# Fitting a nanobody to the strands of a HicB antitoxin

How do you grip a surface that is greasy in one place and acidic right next door? This site, on a HicB family antitoxin from an alphaproteobacterial type II toxin-antitoxin system, is mostly beta strands and loops. Its hydrophobic side chains favor burial, while its carboxylates are costly to pull out of water without a polar partner.

Target sequence: MIKYRVKLEPDDNDTVLVTAPDFPGVITFGDTREEALHHAVGAFREMIAAKIHNKEPIPAPSKIKKGEPFIVLPLQTEMKVRLYQSMMDKGVRKAELARRMKLHRQEVERILDFHQSTSLNKIESAFAALGQSLQIEVTETV

Starting nanobody: DVQLQASGGGSVQAGGSLRLSCVASQNISSIQLLGWYRQVPGSQRERVALIAGPLISYAGSVEGRFTISRDNAKNSIYLQMNNLKPEDSAVYYCRAASLSDYWGQGTQVTVSS

Modelled complex:
């Protein structure tokens, strides 16, 4: 699970602004706290996509203090983030990953594209090409 | 430092239209939040319209009459204001925010009965 803490502040006229202390450039809004948090997930996804496009590291989340608001990345978004991080850690670029998976480079670009839904089988195959496997843990909701 | 130049204000009769423009001194394609606010002397500045990625939001008082847009190639933000009312009279400010928060100098809109 990847969580990012956020800061919620009312704007001048009841708009709730969202900023992300750990991820500079993430900013969005909503008409309620709940709407603002919902929109923040999308804002994180777009900024992460920009980091991947520019071949930059994704900022790591800091520890969340008791009572701090936060967002949780959707599972498919988290898996793509972790795939990109593993590629960076191992020095494996998109073209080399495509070669290992016997795919065209364009298909690997779609795997890392947050506007595309990627099958679990394809994500597992991408991690296997990096010498890794996914482990699933189911936890109780709080 | 991003400079924002707002223009397109003026005087118009009720029911008329105006188009506000805001030109940025730097590339706006990566800016997370863009918008228009307005202020009447003695009141707080109020949100008129915001863009954040694919999201667009309008104040209830202008929804259906105003349209915000952007043109990344021209580093510009626009506010098309239709069916103007005297209550729309204000100084209109553009805003660009991400790592830092930038405001235009304002452009006066005056709507007469």
């Amino acid at each position: 699970m990847i969580k990012y803490r956020v800061k919620l502040e009312p704007d001048d006229n009841d708009t709730v602004l969202v900023t992300a202390p750990d991820f500079p450039g993430v900013i969005t809004f909503g008409d309620t706290r709940e709407e603002a948090l919902h929109h923040a997930v999308g804002a994180f996804r777009e900024m992460i996509a920009a980091k991947i496009h520019n071949k930059e590291p994704i900022p790591a989340p800091s520890k969340i203090k008791k009572g701090e608001p936060f967002i949780v990345l959707p599972l498919q978004t988290e898996m793509k983030v972790r795939l990109y991080q593993s590629m960076m850690d191992k020095g494996v670029r998109k073209a080399e990953l495509a070669r290992r998976m016997k795919l065209h480079r364009q298909e690997v670009e779609r795997i890392l594209d947050f506007h595309q839904s990627t099958s679990l089988n394809k994500i597992e195959s991408a991690f296997a090409a990096l010498g890794q496997s996914l482990q699933i843990e189911v936890t109780e909701t709080v | 430092d991003v400079q924002l130049q707002a223009s397109g204000g003026g005087s118009v009769q009720a029911g008329g239209s105006l188009r506000l423009s805001c030109v940025a001194s730097q590339n706006i394609s990566s800016i997370q939040l863009l918008g228009w606010y307005r202020q009447v002397p003695g009141s707080q500045r109020e949100r008129v319209a915001l863009i954040a990625g694919p999201l667009i939001s309008y104040a209830g008082s202008v929804e259906g009459r105003f349209t915000i847009s952007r043109d990344n190639a021209k580093n510009s933000i626009y506010l098309q204001m239709n069916n103007l009312k005297p209550e729309d009279s204000a100084v209109y400010y553009c805003r660009a925010a991400s790592l830092s928060d930038y405001w235009g100098q304002g452009t006066q809109v005056t709507v007469s009965s």

The structures here are computed, as is every verdict on whether binding rises, falls or holds; nothing is measured. Numbering runs sequentially along each chain, without an antibody scheme. Mutations are always in the nanobody, and each mutant is built on and compared with the template, the best design so far.

## 1. Leu55Val and Arg95Glu

Leu55 in CDR2 rests against target His39, and Arg95 in CDR3 grazes target Leu17. Let's talk about shortening one and reversing the other's charge: predicted binding suffers badly. No reliable pose emerges. Valine may lack the reach, or glutamate may be unwelcome near the target's acidic residues.

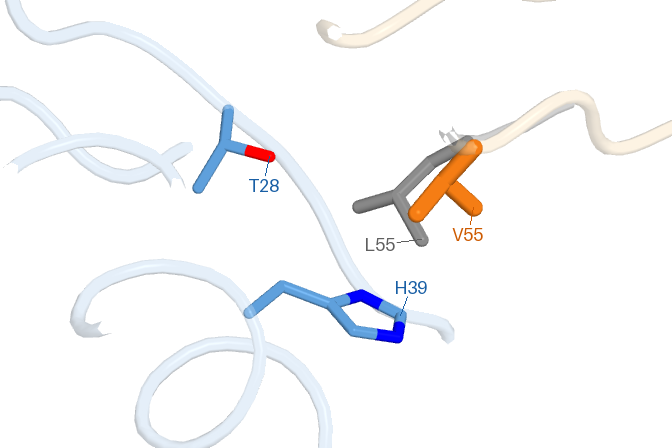
Leu55Val overlaid on the template's pose near target Thr28 and His39, with old side chains gray, new ones orange and target residues blue. In every panel, a dashed line is a polar contact in that particular model; a bond that most other predictions lack is treated as absent in the text.

## 2. Ser57Tyr and Leu99Ser

Ser57 in CDR2 touches target Phe29, while Leu99 in CDR3 lies against target Pro24. From what the model says, this pair likely diminishes binding. The mutant has no dependable placement. Tyrosine could crowd Phe29, and serine offers Pro24 less nonpolar surface, but the effects can't be separated.

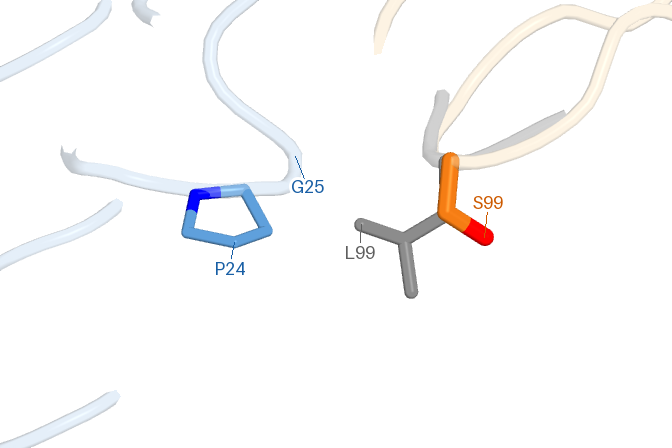
Leu99Ser overlaid on the template's pose beside target Pro24 and Gly25.

## 3. Leu33Ala and Ala52Leu

Leu33 in CDR1 covers target Ile27 and Phe29, and Ala52 in CDR2 also meets Phe29. Modeling suggests that moving the bulk from 33 to 52 costs a great deal of affinity. The docking becomes uncertain. Trimming Leu33 plausibly leaves a hollow over the hydrophobic patch, though neither mutation is tested alone.

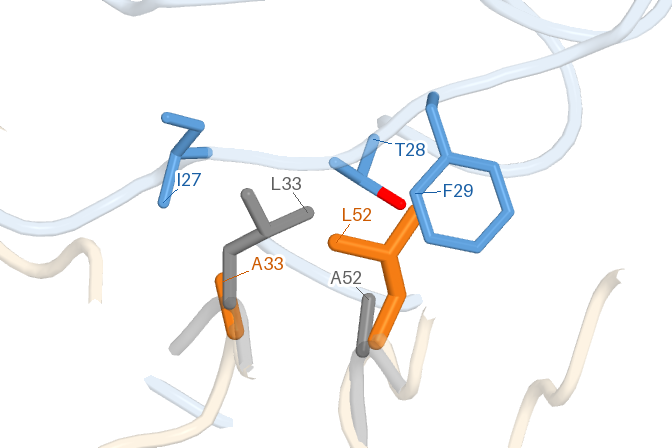
Ala52Leu and Leu33Ala overlaid on the template's pose, with target Ile27, Thr28 and Phe29.

## 4. Ser57Thr and Ala97Met

Ser57 sits against target Phe29, and Ala97 in CDR3 only just reaches target Ile27. Benchmarked against the template, this mutant ranks higher for predicted binding, so both mutations carry forward.

Thr57 keeps the Phe29 contact and adds a hydrogen bond to target Asp31. Met97 settles onto Ile27, although binder Leu33 loses Phe29. Methionine's long, flexible side chain may fill space that alanine leaves empty, but either mutation could supply the gain.

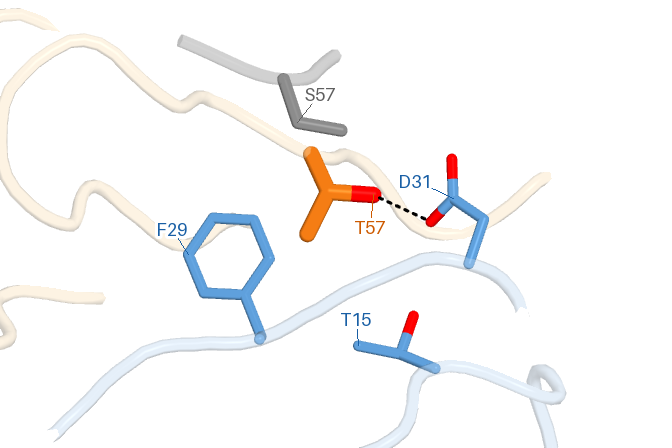
Ser57Thr with target Thr15, Phe29 and Asp31.

## 5. Ile31Phe, Gln32Lys and Thr57Ser

In CDR1, Ile31 has no steady partner, while Gln32 leans on target Gly25 and Ile27. Thr57 contacts target Phe29 and Asp31. The computed ranking places this mutant below the template, without a trustworthy pose. Losing the Asp31 hydrogen bond or adding a charge beside Ile27 might contribute, but the contacts don't settle it.

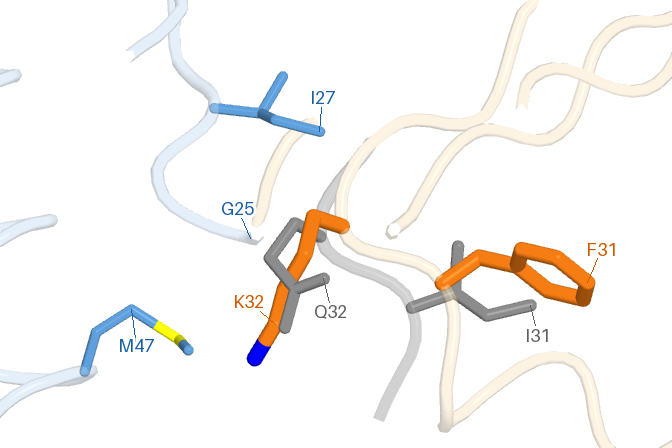
Gln32Lys and Ile31Phe with target Gly25, Ile27 and Met47.

## 6. Gln32Lys and Ala52Leu

Gln32 lies against target Gly25 and Ile27, and Ala52 against target Phe29. The predicted binding call is sharply weakened relative to the template. No convincing complex forms in the model. Perhaps the two longer side chains don't fit in this background, with Thr57 also pressing on Phe29. That says little about either in other surroundings.

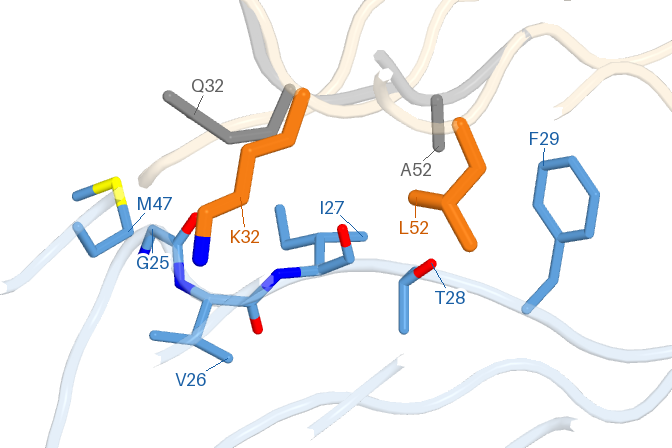
Ala52Leu and Gln32Lys overlaid on the template's pose along target Gly25 to Phe29, with Met47.

## 7. Leu50Phe and Ala59Pro

Both positions are in CDR2, where Leu50 meets target Phe29 and Ala59 brushes target Asn13. As for the result, it hurts predicted binding severely and leaves the pose unresolved. A rigid aromatic ring may not fit where leucine does, and proline could distort the backbone.

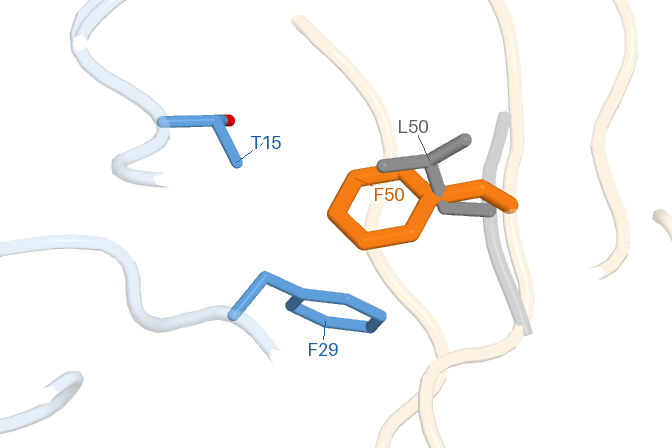
Leu50Phe overlaid on the template's pose near target Thr15 and Phe29.

## 8. Gln32Lys, Thr57Ser and Leu99Glu

Gln32 touches target Gly25 and Ile27, Thr57 touches target Phe29 and Asp31, and Leu99 touches target Pro24. Going by the model, this trio likely has little effect on binding, and the template stays.

Lys32 and Glu99 keep their predecessors' contacts, probably through the hydrocarbon stems beneath their charged tips. Ser57 stays on Phe29 and hydrogen-bonds to target Thr15 instead of Asp31. A charged residue can evidently still do some packing.

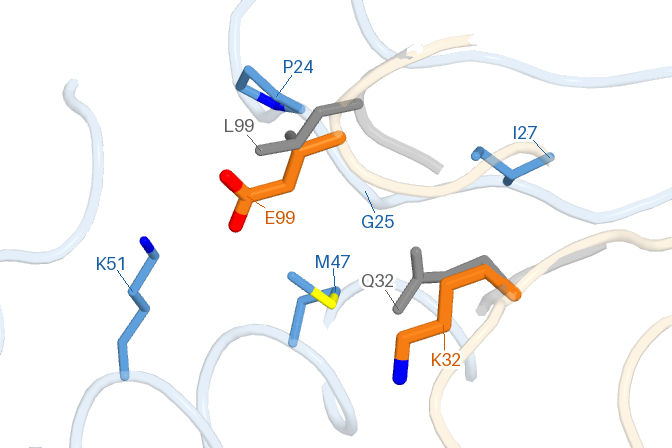
Gln32Lys and Leu99Glu with target Pro24, Gly25, Ile27, Met47 and Lys51.

## 9. Leu50Met and Leu55Gly

Both leucines rest on target Phe29, and Leu55 also reaches target His39. Modeling suggests that the nanobody loses much of its affinity with these mutations. Its position can't be pinned down. Glycine removes a whole side chain and loosens the loop, while methionine may match the ring less snugly than leucine.

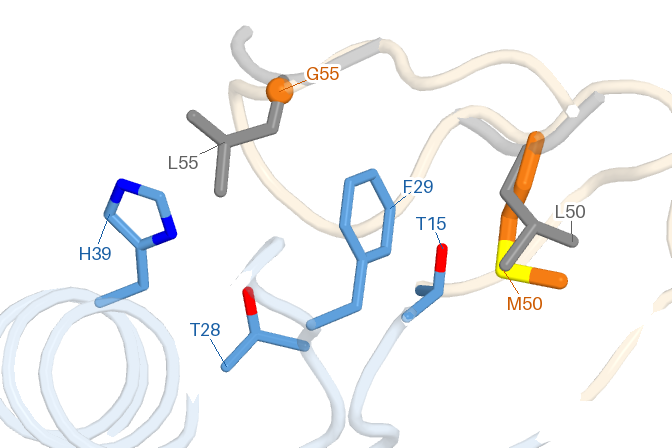
Leu50Met and Leu55Gly overlaid on the template's pose, with target Thr15, Thr28, Phe29 and His39.

## 10. Leu50Thr and Leu55Ile

The same two leucines over target Phe29 now become beta-branched residues. Set against the template, the mutant ranks far lower for predicted binding and has no credible pose. Isoleucine is as large and greasy as leucine, but threonine is smaller and more polar. Shape at 55, lost hydrophobic cover at 50, or both could be responsible.

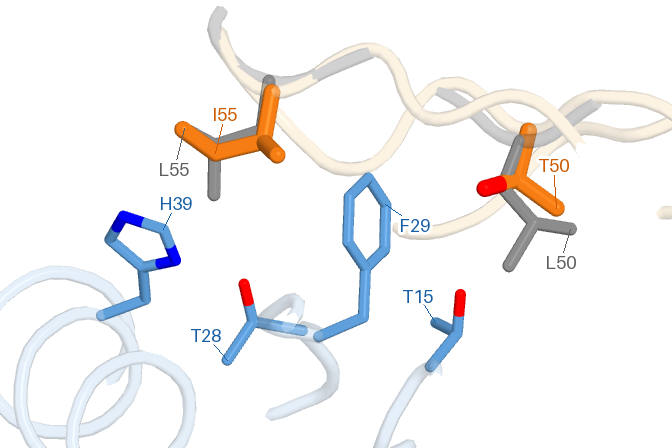
Leu55Ile and Leu50Thr overlaid on the template's pose, with target Thr15, Thr28, Phe29 and His39.

## 11. Ala59Glu and Ser98Lys

Ala59 skims target Asn13, and Ser98 in CDR3 skims target Ile27. The calculation puts this mutant far below the template, with no clear binding mode. Glutamate would approach an acidic target loop, and lysine would bring bulk and charge toward a hydrophobic strand. Light contact need not mean spare room.

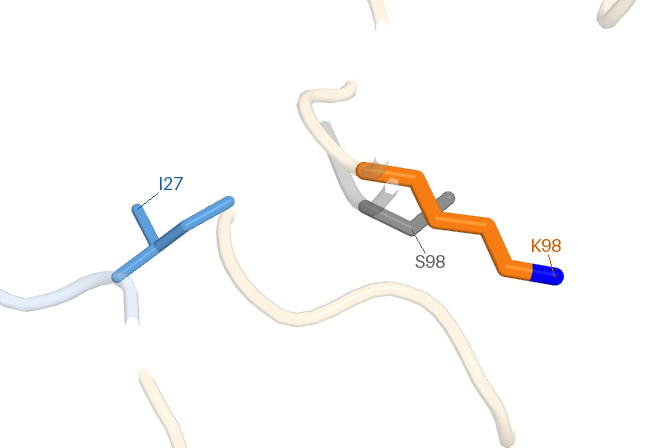
Ser98Lys beside target Ile27.

## 12. Ala52Leu and Thr57Ser

Ala52 and Thr57 both touch target Phe29, and Thr57 also hydrogen-bonds to target Asp31. Here the predicted binding call is improved, and this mutant becomes the template.

The pose shifts. Leu52 spans target Ile27, Thr28 and Phe29, while Ser57 keeps only Phe29. Binder Gln32 gains a hydrogen bond to the target Gly25 backbone, Leu33 reaches target Leu17, and framework Tyr37 hydrogen-bonds to target Glu9. Binder Leu55 lets go of target His39.

Ala52Leu also appears in mutants 3 and 6, so context matters. My inference is that it pays off when Leu33 is present and the smaller Ser57 lets the nanobody reseat.

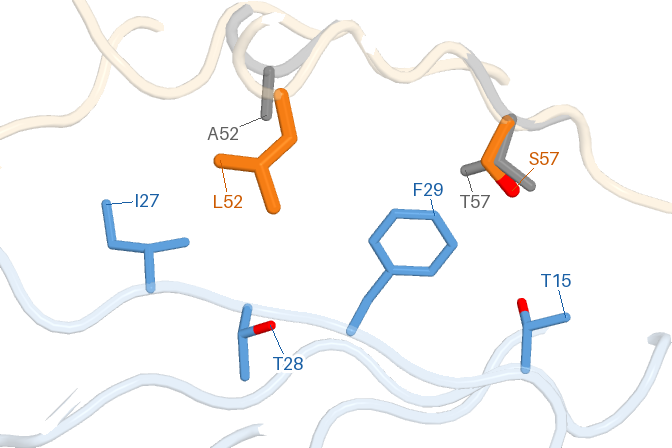
Ala52Leu and Thr57Ser, with the old binder overlaid on the new pose near target Thr15, Ile27, Thr28 and Phe29.

## 13. Ile31Tyr and Met97Ala

Ile31 still lacks a steady contact, whereas Met97 now lies across target Thr19 and Ile27. This pair does major harm to predicted binding, and no firm pose remains. Removing methionine's cover from the strands is the simplest explanation, though the tyrosine may contribute.

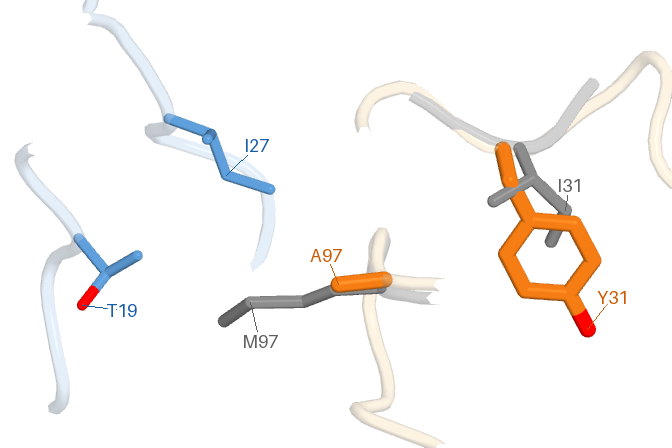
Met97Ala and Ile31Tyr with target Thr19 and Ile27.

## 14. Ser57Phe and Ala59Lys

Ser57 abuts target Phe29, and Ala59 lightly touches target Asp11 and Asp12. According to the model, these mutations likely reduce binding drastically. The placement is unreliable. Lysine looks like a natural partner for the aspartates, but any benefit may be swamped by crowding at 57, echoing the tyrosine in mutant 2.

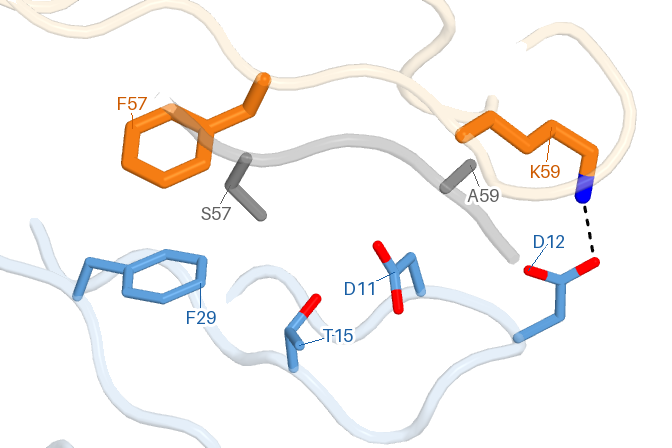
Ser57Phe and Ala59Lys with target Asp11, Asp12, Thr15 and Phe29.

## 15. Arg95Lys and Ser98Thr

Arg95 now forms a salt bridge with target Glu9, and Ser98 makes a backbone-to-backbone hydrogen bond with target Gly25. Modeling suggests a steep loss of affinity, with no settled pose. Conservative swaps still change geometry: lysine lacks arginine's forked hydrogen-bonding head, and threonine's extra methyl could disturb the backbone pairing.

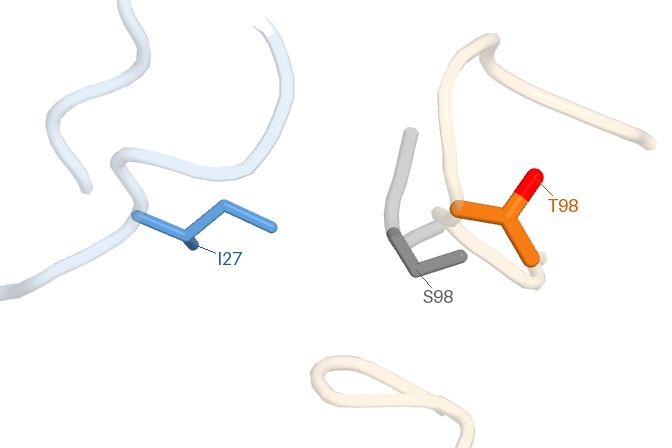
Ser98Thr overlaid on the template's pose beside target Ile27.

## 16. Leu33Met, Met97Ala and Ser98Val

Leu33 covers target Leu17 and Ile27, Met97 covers target Thr19 and Ile27, and Ser98 pairs with the target Gly25 backbone. Compared with the template, this mutant ranks much lower for predicted binding, and its docking is doubtful. It alters two side chains over Ile27 and adds branching at 98, so several causes are plausible.

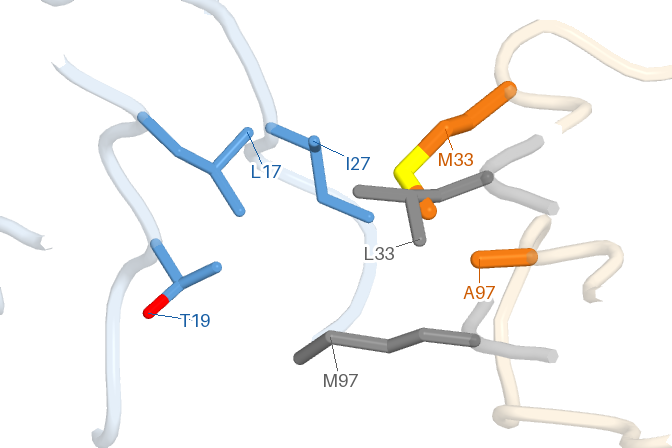
Leu33Met and Met97Ala with target Leu17, Thr19 and Ile27.

## 17. Ile31Phe, Gln32Lys and Leu99Glu

Ile31 has no lasting contact. Gln32 touches target Gly25 and Ile27 and hydrogen-bonds to the Gly25 backbone, while Leu99 rests on target Pro24. The computed ranking places this mutant above the template, and all three mutations are kept.

Lys32 retains the hydrogen bond and the Ile27 contact, Glu99 stays on Pro24, and Phe31 finds no steady partner. These contacts don't explain the gain. Lys32 holds up only in mutants that also carry Glu99, which hints at charge compensation without establishing it.

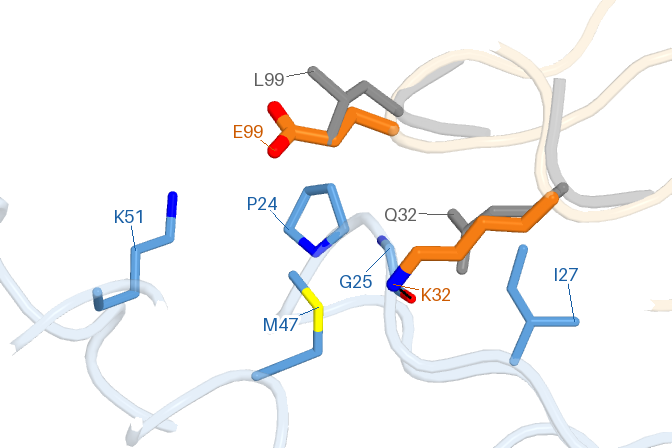
Gln32Lys and Leu99Glu with target Pro24, Gly25, Ile27, Met47 and Lys51.

## What this target wants from a binder

Mutant 17 is the best design, differing from the start by Ile31Phe, Gln32Lys, Ala52Leu, Ala97Met and Leu99Glu. Its predicted binding is far better than the original's, and its modeled interface is moderately confident.

Final nanobody: DVQLQASGGGSVQAGGSLRLSCVASQNISSFKLLGWYRQVPGSQRERVALILGPLISYAGSVEGRFTISRDNAKNSIYLQMNNLKPEDSAVYYCRAMSESDYWGQGTQVTVSS

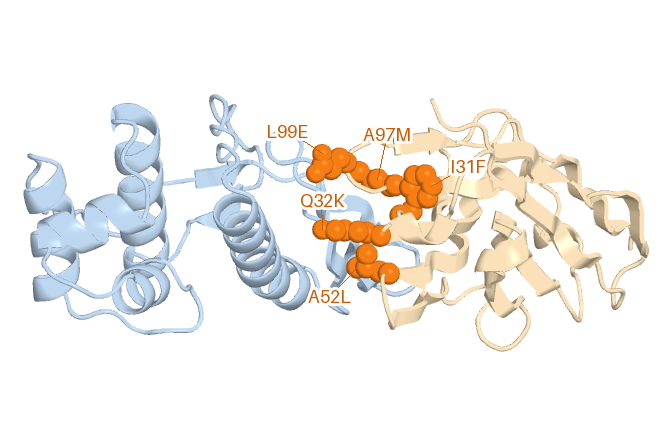
The final complex, with the target pale blue, the nanobody pale orange and side chains that differ from the start as orange spheres.

The predictions favor aliphatic cover over the target's strands. Binder Leu50, Leu52 and Leu55 surround target Phe29, with a small Ser57 beside them. Leu33 and Met97 join Leu52 on target Ile27 and extend to target Leu17 and Thr19, respectively.

The acidic edge gets polar partners. Binder Arg47 forms salt bridges with target Glu9 and Asp11, Arg95 and Tyr37 also engage Glu9, and Gly60 and Ser61 hydrogen-bond to target Asp12. Of these, only Arg95 is ever varied. Near target Pro24 and Gly25, the model accepts long charged side chains, with Lys32 and Glu99 used together.

The predictions disfavor aromatics at 57, shrinking Leu33 or Met97, and replacing Leu50, Leu55, Ala59, Arg95 or Ser98 with the residues tried. Each warning comes from combined mutations, so treat it as provisional: as Leu52 shows, a side chain's value can depend on what changes with it.